# Antibody Fv designs against a thiamine pyrophosphate enzyme domain

The target was a thiamine pyrophosphate enzyme TPP-binding domain-containing protein from a Gammaproteobacteria bacterium.

Target sequence: MAAALQGAPEYVVCVDNKGYSASLELHKIYRSVPDVDAARDGDLRVVDESGEDYLFPSRMFEAINVPKRVHSAFQRAASL

Starting Fv, numbered sequentially along each chain: VH: QVQLVQSGSEVKKPGASVTVSCKASGYNFTTYRIHWVRQAPGQGLEWIGWIYPYFGDTNYGQKFEDRVSMTRETSISTAYMELRSLRSDDTAVYYCLTRLSRRSTLSDYWGQGTLVTVSS VL: DIQMTQSPSTLSASVGDRVTITCRASQTVDNYLAWYQQKPGKAPNILIYKASNLANGVPARFSGGGSGTEFTLTISGLQPDDFATYYCQQSYSSPYTFGQGTKVEIK

Predicted starting complex, target first:
């Protein structure tokens, strides 16, 4: 894997949404955005329920691999 | 030093199209969305949409969805907004902008604006 | 679309005054509310993000409050440099609509 992909999961599951219940729904899948500086600080840049990306503590998420159909559906929905 | 530099002013006839470019420097272009906002003379601000340079995905305001296309070329850190089927009420200054955010800090950066005049 | 309504449309105040601008959303935007300042002939700049957080380089006399549907921008100790037009914007739901603006005039 290229070094540019390290520490930057494509998809994450929200496992903790305390204080962020309007932004993140528990156990929902979100896209994450590569942000090397955020990763150094223990944060993930995540596209939340608003459709905007923000930094959240990485402990609120678990990385997940999604099937190709799910990946394709996320890409189509993001283009809308 | 973060900078967004837009293409020059344009004069168009109704029915034409315009493309405004926005060249970014001084930050990681792919990490942050580019938003496009316009302001008609003497009027308030109107959000048009955003493009996310890393993925190339877009989000357009419903008012513009049928007439706008936002693209980017990451190799030259440049975003583009095309507005088609121009009308006189599309006369405005068009801005690109980005927001560089960390968990507890945020700065915004705006292009200088591009005046697009639509007249018969 | 979520409508953002600012009040007042215009206000006049003296240097040193405390002024408050209100922004009301037609439905909840949680805390996804920003405030911008725009001076004539210039692009806007952000003052407040996520309802109450000061953006980098913004003087402490600016503060934001509220959540849901009711928001305020307060300028404590108005300065000559604060003569400008102020806009709120929600980023909760696309399209990310702006308020109509509030012009602050210095007496």
């Amino acid at each position: 894997m290229a070094a540019a992909l390290q520490g930057a999961p494509e998809y994450v599951v929200c496992v903790d949404n305390k204080g962020y219940s309007a932004s993140l729904e528990l156990h929902k899948i979100y896209r994450s955005v590569p942000d090397v500086d955020a990763a150094r600080d223990g944060d993930l840049r995540v596209v939340d329920e608003s459709g905007e990306d923000y930094l959240f503590p990485s402990r609120m998420f678990e990385a997940i691999n999604v099937p190709k159909r799910v990946h394709s559906a996320f890409q189509r929905a993001a283009s809308l | 030093q973060v900078q967004l530099v837009q293409s020059g002013s344009e004069v168009k006839k109704p029915g034409a199209s315009v493309t405004v470019s926005c060249k970014a420097s001084g930050y990681n272009f792919t990490t942050y969305r580019i938003h496009w906002v316009r302001q008609a003379p003497g009027q308030g601000l109107e959000w048009i949409g955003w493009i996310y340079p890393y993925f190339g995905d877009t989000n357009y305001g419903q008012k513009f969805e049928d007439r706008v296309s936002m693209t980017r070329e990451t190799s030259i850190s440049t975003a583009y907004m095309e507005l088609r089927s121009l009308r006189s009420d599309d006369t405005a200054v068009y801005y690109c902008l980005t927001r560089l955010s960390r968990r507890s800090t945020l700065s915004d950066y705006w292009g200088q604006g591009t005046l697009v005049t639509v007249s018969s | 679309d979520i409508q953002m309504t600012q009040s007042p449309s215009t206000l006049s105040a003296s240097v040193g005054d405390r002024v408050t601008i209100t922004c009301r959303a037609s439905q909840t935007v949680d805390n996804y509310l920003a405030w911008y300042q725009q001076k004539p002939g210039k692009a806007p700049n952000i003052l407040i993000y996520k309802a109450s957080n000061l953006a980098n380089g913004v003087p402490a006399r600016f503060s934001g409050g509220g959540s849901g549907t009711e928001f305020t921008l307060t300028i404590s100790g108005l300065q000559p440099d604060d003569f400008a037009t102020y806009y709120c914007q929600q980023s909760y739901s696309s399209p990310y609509t702006f308020g109509q603006g509030t012009k602050v005039e210095i007496k």

All structures and binding outcomes here were predicted computationally, and none was measured.

## Heavy Y52->R + Y54->L

Heavy Y52->R + Y54->L made the predicted binding inferior to that of the starting design, the first baseline. In CDR-H2, heavy Y52 had rested against target V33 and heavy Y54 against target P34. The variant could not be placed reliably on the target. A charge beside this nonpolar patch, or the loss of a ring against proline, may have been responsible.

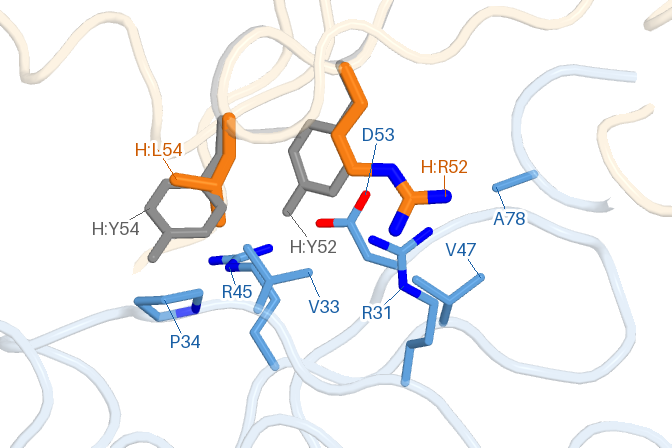
Heavy Y52->R + Y54->L laid onto the earlier pose near target V33 and P34, with old side chains gray, new ones orange and target residues blue. The close-ups each come from a single predicted structure, whose polar contacts are dashed; the text counts only contacts that most of the models share.

## Heavy Y32->H + S101->D

Compared with the baseline, the design carrying heavy Y32->H + S101->D lost predicted affinity. Heavy Y32 in CDR-H1 had touched target R45, to which heavy S101 in CDR-H3 made backbone and side-chain hydrogen bonds. No dependable pose emerged. Aspartate can pair with arginine, but it might have fitted poorly so near target D53.

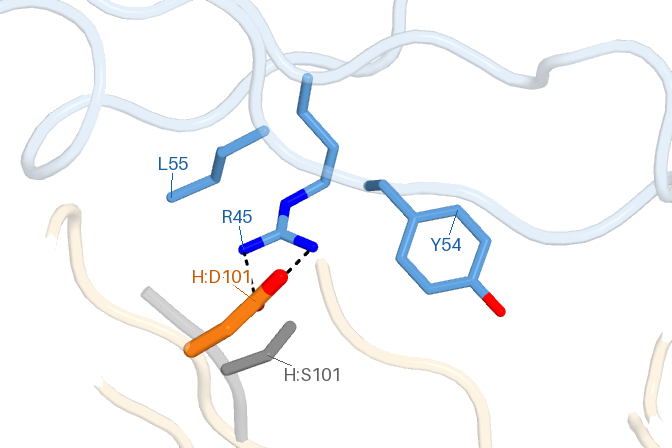
Heavy S101->D with target R45, Y54 and L55.

## Heavy R33->K + F55->E

Adding heavy R33->K + F55->E was expected to weaken binding. Heavy R33 in CDR-H1 had formed salt bridges with target E52 and D53 and a hydrogen bond to the G51 backbone, while heavy F55 in CDR-H2 lay against target R31. The variant's placement was uncertain. Both new charges looked complementary, but each edit removed a flat group that may have mattered for packing.

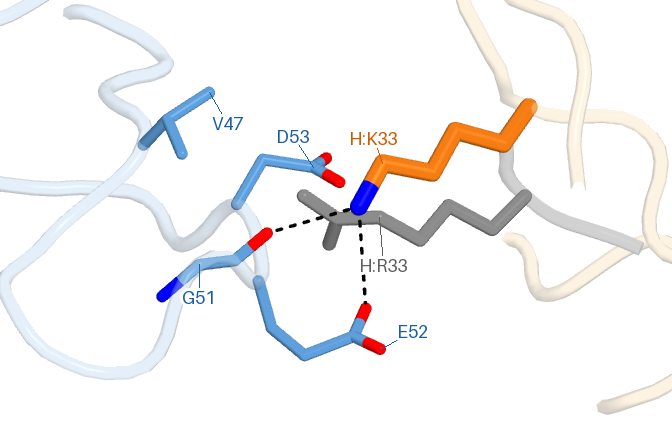
Heavy R33->K with target V47, G51, E52 and D53.

## Heavy R33->F + Y52->L

Heavy R33->F + Y52->L gave modelled binding superior to the baseline's. Heavy F33 gave up the salt bridges and settled against target V47 and G51, while heavy L52 kept the contact with target V33. Heavy H35 also reached target G51, and heavy W50 gained a hydrogen bond to the target E49 backbone. Covering nonpolar surface may have been worth more than the ion pairs, which are costly to strip of water. This design became the baseline.

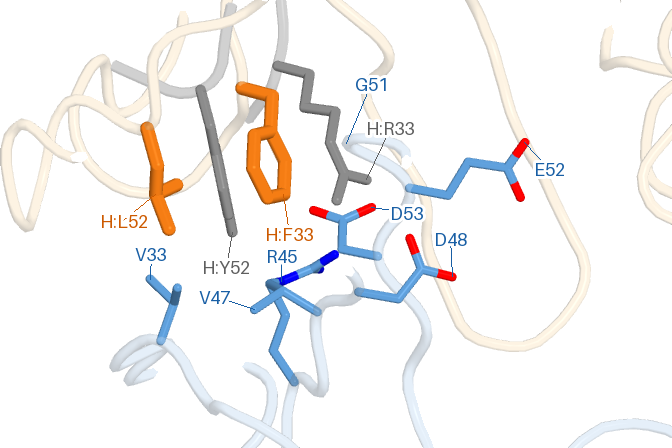
Heavy R33->F + Y52->L with target V33, V47, G51, E52 and D53.

## Heavy F33->V + Y54->F + R102->L

Relative to the baseline, heavy F33->V + Y54->F + R102->L brought a large loss of predicted affinity. Heavy F33 had covered target V47 and G51, heavy Y54 had met target V33 and P34, and heavy R102 in CDR-H3 had paired with target D35. No credible complex was obtained. Valine may have been too short to replace the ring, although the edits were not separated.

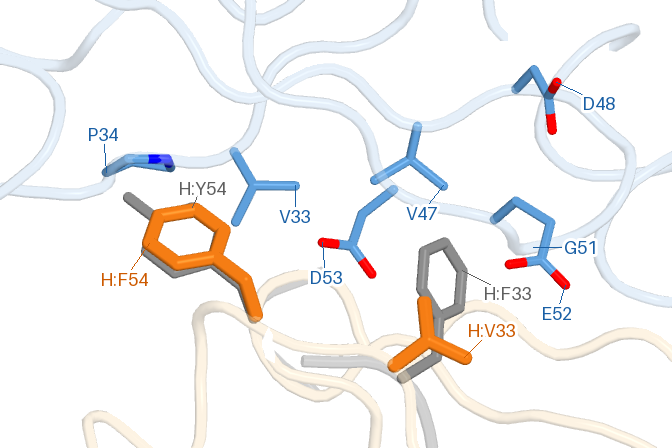
Heavy F33->V + Y54->F with target V33, P34, V47 and G51.

## Heavy F33->E + D57->R

With heavy F33->E + D57->R, binding was computed to be much weaker, and the pose was unresolved. The first edit put an acid where a ring had touched target V47, close to target E52 and D53. The second replaced the CDR-H2 salt bridge to target R31 with a like-charged pair. Repulsion at either site was plausible.

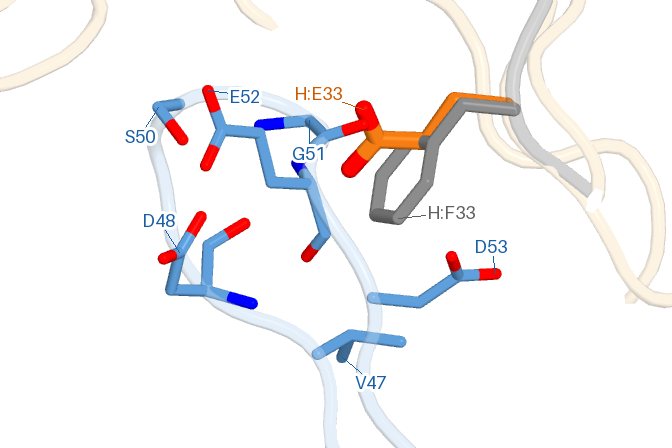
Heavy F33->E laid onto the earlier pose near target V47, E52 and D53.

## Heavy F55->N + R103->W

Heavy F55->N + R103->W left the design far inferior to the baseline in predicted binding. Heavy F55 had lain against target E10 and R31, and heavy R103 in CDR-H3 had paired with target D43 and touched P57. The variant found no reliable pose, possibly because asparagine offered less packing surface and tryptophan could not replace the ion pair.

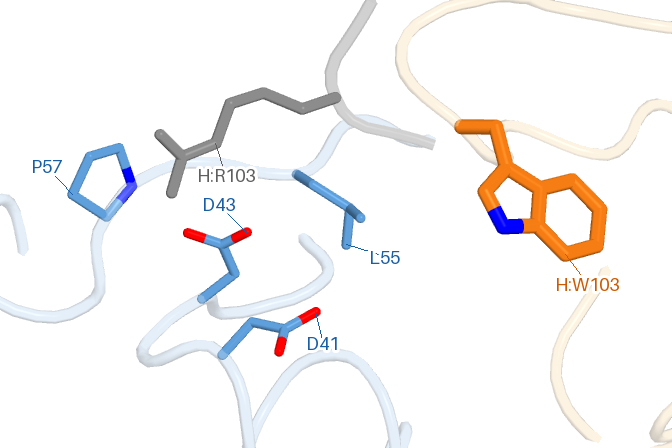
Heavy R103->W laid onto the earlier pose near target D41, D43, L55 and P57.

## Heavy Y32->H + L100->I + R102->L

The design carrying heavy Y32->H + L100->I + R102->L gained predicted affinity over the baseline. Heavy H32 still touched target R45 but moved its hydrogen bond from that residue to target D53. Heavy I100 grazed D53, where leucine had made no lasting contact. Heavy L102 only brushed target L55, losing the salt bridge to target D35 but also removing a positive charge near target R45, which may have compensated.

All three edits were carried forward. Heavy H32 and L102 had each appeared in a poorer design, so the accompanying edits or the changed baseline evidently mattered.

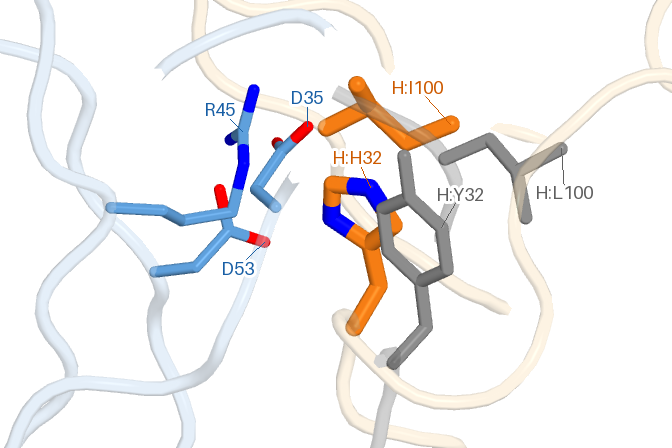
Heavy Y32->H + L100->I with target D35, R45 and D53.

## Heavy H32->S + heavy R99->Y + light N53->F

Adding heavy H32->S + heavy R99->Y + light N53->F was expected to weaken binding greatly. Heavy H32 had hydrogen-bonded to target D53, heavy R99 in CDR-H3 had formed a salt bridge with target E52, and light N53 in CDR-L2 had only skimmed target A22. No trustworthy pose resulted, perhaps because two partners of the acidic strand were replaced together.

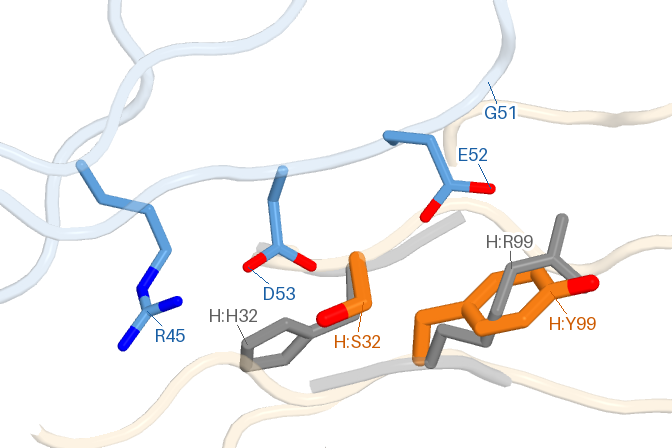
Heavy R99->Y + H32->S laid onto the earlier pose near target R45, E52 and D53.

## Heavy L102->Y + light S94->P

Heavy L102->Y + light S94->P made modelled binding inferior to the baseline's. Heavy Y102 met target L55 more fully than leucine had, but heavy S101 lost a backbone hydrogen bond to target D53 and its packing with D53 and Y54. Light residue 94 made no persistent contact in either form. The larger ring may have displaced its neighbor, though an indirect effect of proline was also possible.

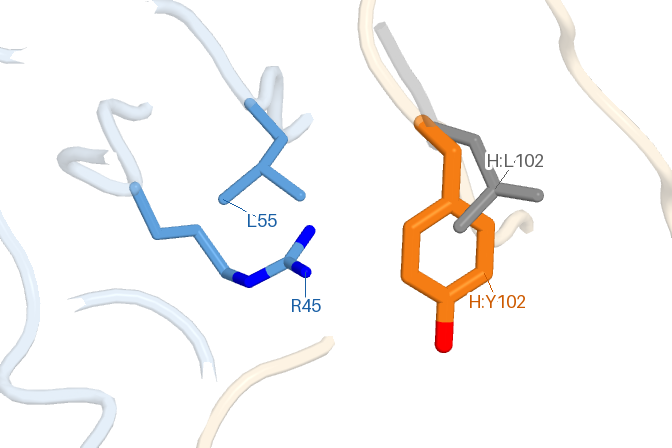
Heavy L102->Y with target R45 and L55.

## Heavy L52->P + S101->N

Against the baseline, heavy L52->P + S101->N showed a large drop in predicted affinity. Heavy L52 had touched target V47, whereas proline held no contact. Heavy N101 hydrogen-bonded to target R45 and the D53 backbone but lacked serine's packing with D53 and Y54. Heavy H32 also lost its bond to target D53. Proline may have distorted CDR-H2, and asparagine may have been too bulky.

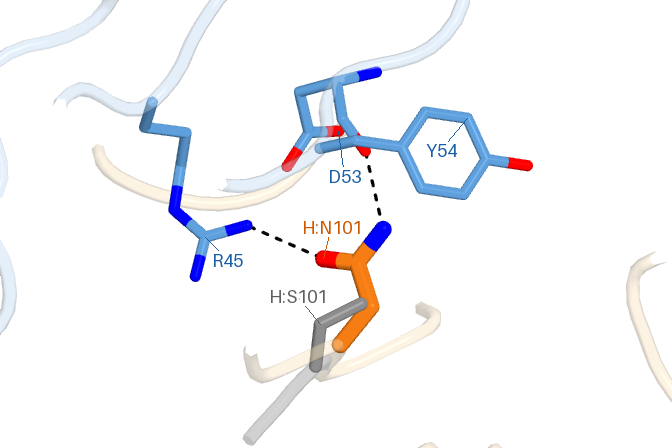
Heavy S101->N with target R45, D53 and Y54, the old binder laid onto the new pose.

## Heavy T31->I + light Y32->G

Adding heavy T31->I + light Y32->G was predicted to tighten binding. In CDR-H1, heavy T31 had touched only target V33, while isoleucine also reached D35 and R45. In CDR-L1, glycine gave up the hydrogen bonds that light Y32 had by then formed with target E25 and K28, and light K50 gained contact with target Y54. The added nonpolar surface may have helped, as may the space vacated by tyrosine. Both edits joined the baseline.

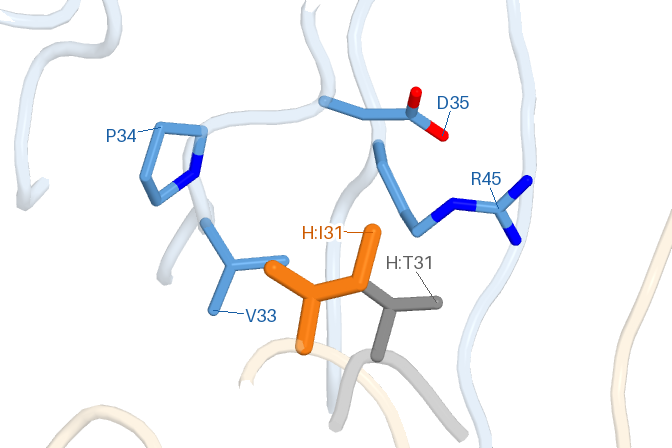
Heavy T31->I with target V33, P34, D35 and R45.

## Heavy T105->G + light D30->N

Heavy T105->G + light D30->N yielded computed binding superior to the baseline's, and both edits were kept. Heavy residue 105 in CDR-H3 had no stable target contact before or after, and light N30 in CDR-L1 merely came within reach of target E49. The contacts explained little, although removing a negative charge near E49 could have eased repulsion.

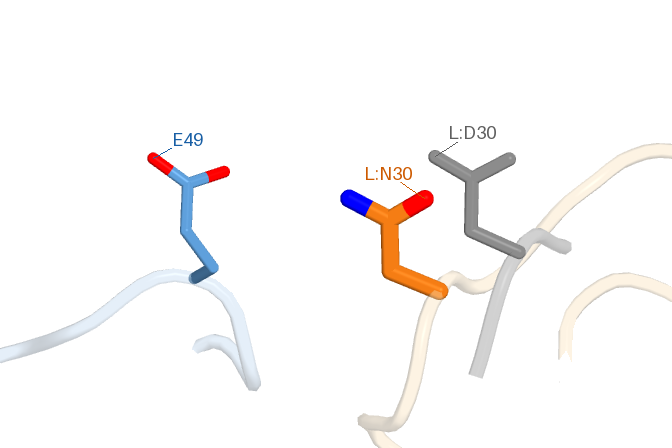
Light D30->N with target E49.

## Heavy T58->N + light S91->T + light Y96->W

Compared with the baseline, heavy T58->N + light S91->T + light Y96->W caused a large loss of predicted affinity. In CDR-L3, light S91 had hydrogen-bonded to the target S50 backbone and touched E52, but threonine only grazed them. Light W96 took over these contacts, which tyrosine had not made, and heavy N58 newly brushed target A78 and S79. The pose shifted, and heavy F33 and L52 both left target V33. Extra bulk in CDR-L3 may have pushed the Fv out of position.

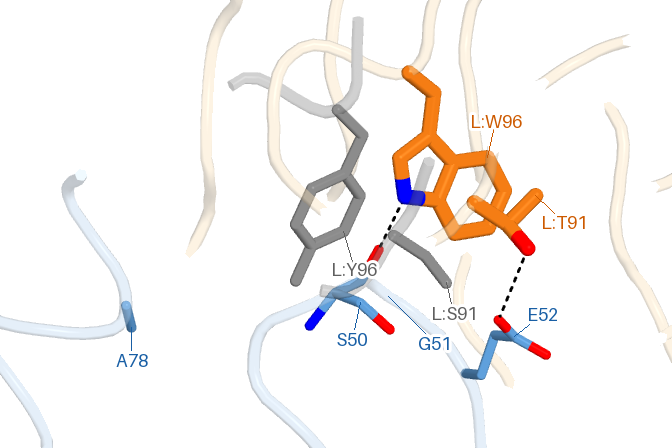
Light Y96->W + S91->T with target S50, G51, E52 and A78.

## Heavy L106->I + light S91->P

With heavy L106->I + light S91->P, binding was expected to be weaker. Heavy I106 in CDR-H3 preserved the contact with target Y54. Light P91 still touched target E52 but lost the hydrogen bond to the S50 backbone, a plausible cost since proline has no donor. Heavy F33 also lost contact with target V33.

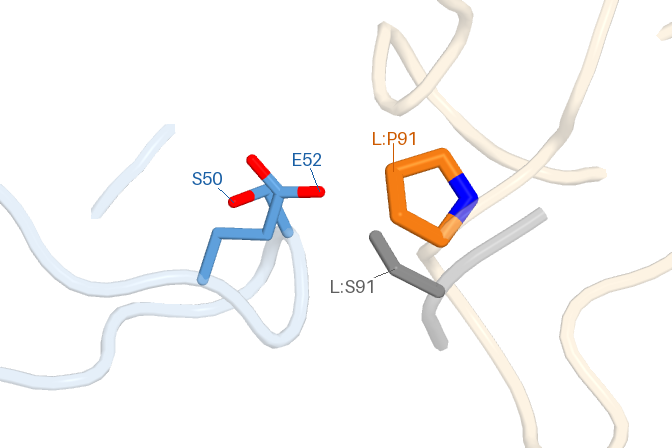
Light S91->P with target S50 and E52.

## Final design and the target's preferences

The best design combined heavy T31->I + Y32->H + R33->F + Y52->L + L100->I + R102->L + T105->G with light D30->N + Y32->G. It had a confidently modelled interface and was predicted to bind far better than the starting Fv.

Final sequence: VH: QVQLVQSGSEVKKPGASVTVSCKASGYNFTIHFIHWVRQAPGQGLEWIGWILPYFGDTNYGQKFEDRVSMTRETSISTAYMELRSLRSDDTAVYYCLTRISLRSGLSDYWGQGTLVTVSS VL: DIQMTQSPSTLSASVGDRVTITCRASQTVNNGLAWYQQKPGKAPNILIYKASNLANGVPARFSGGGSGTEFTLTISGLQPDDFATYYCQQSYSSPYTFGQGTKVEIK

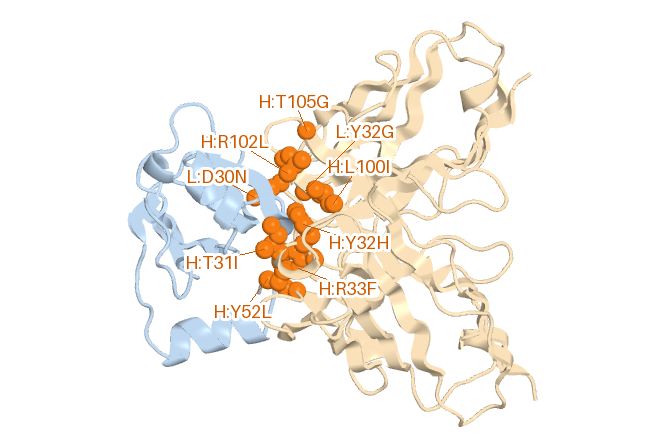
The final complex, with the target pale blue, the binder pale orange and side chains that differ from the start as orange spheres.

Because edits always came in groups, preferences at single positions remained inferences. The predictions favored nonpolar coverage of target V33, P34 and V47, supplied by aliphatic side chains at heavy 31 and 52 and aromatic rings at heavy 33, 54 and 55. Around this patch they favored keeping three salt bridges: heavy D57 to target R31, heavy R99 to target E52 and heavy R103 to target D43.

Small hydrogen-bonding side chains suited heavy 101, facing target R45 and D53, and light 91, facing the target S50 backbone. Heavy L106, light Y49 and light K50 flanked target Y54, and the lysine also paired with target D48.

The predictions disfavored designs with a charged or small residue in place of heavy F33, arginine at heavy 52 or 57, proline at heavy 52 or light 91, or extra bulk at heavy 101 or light 91 and 96.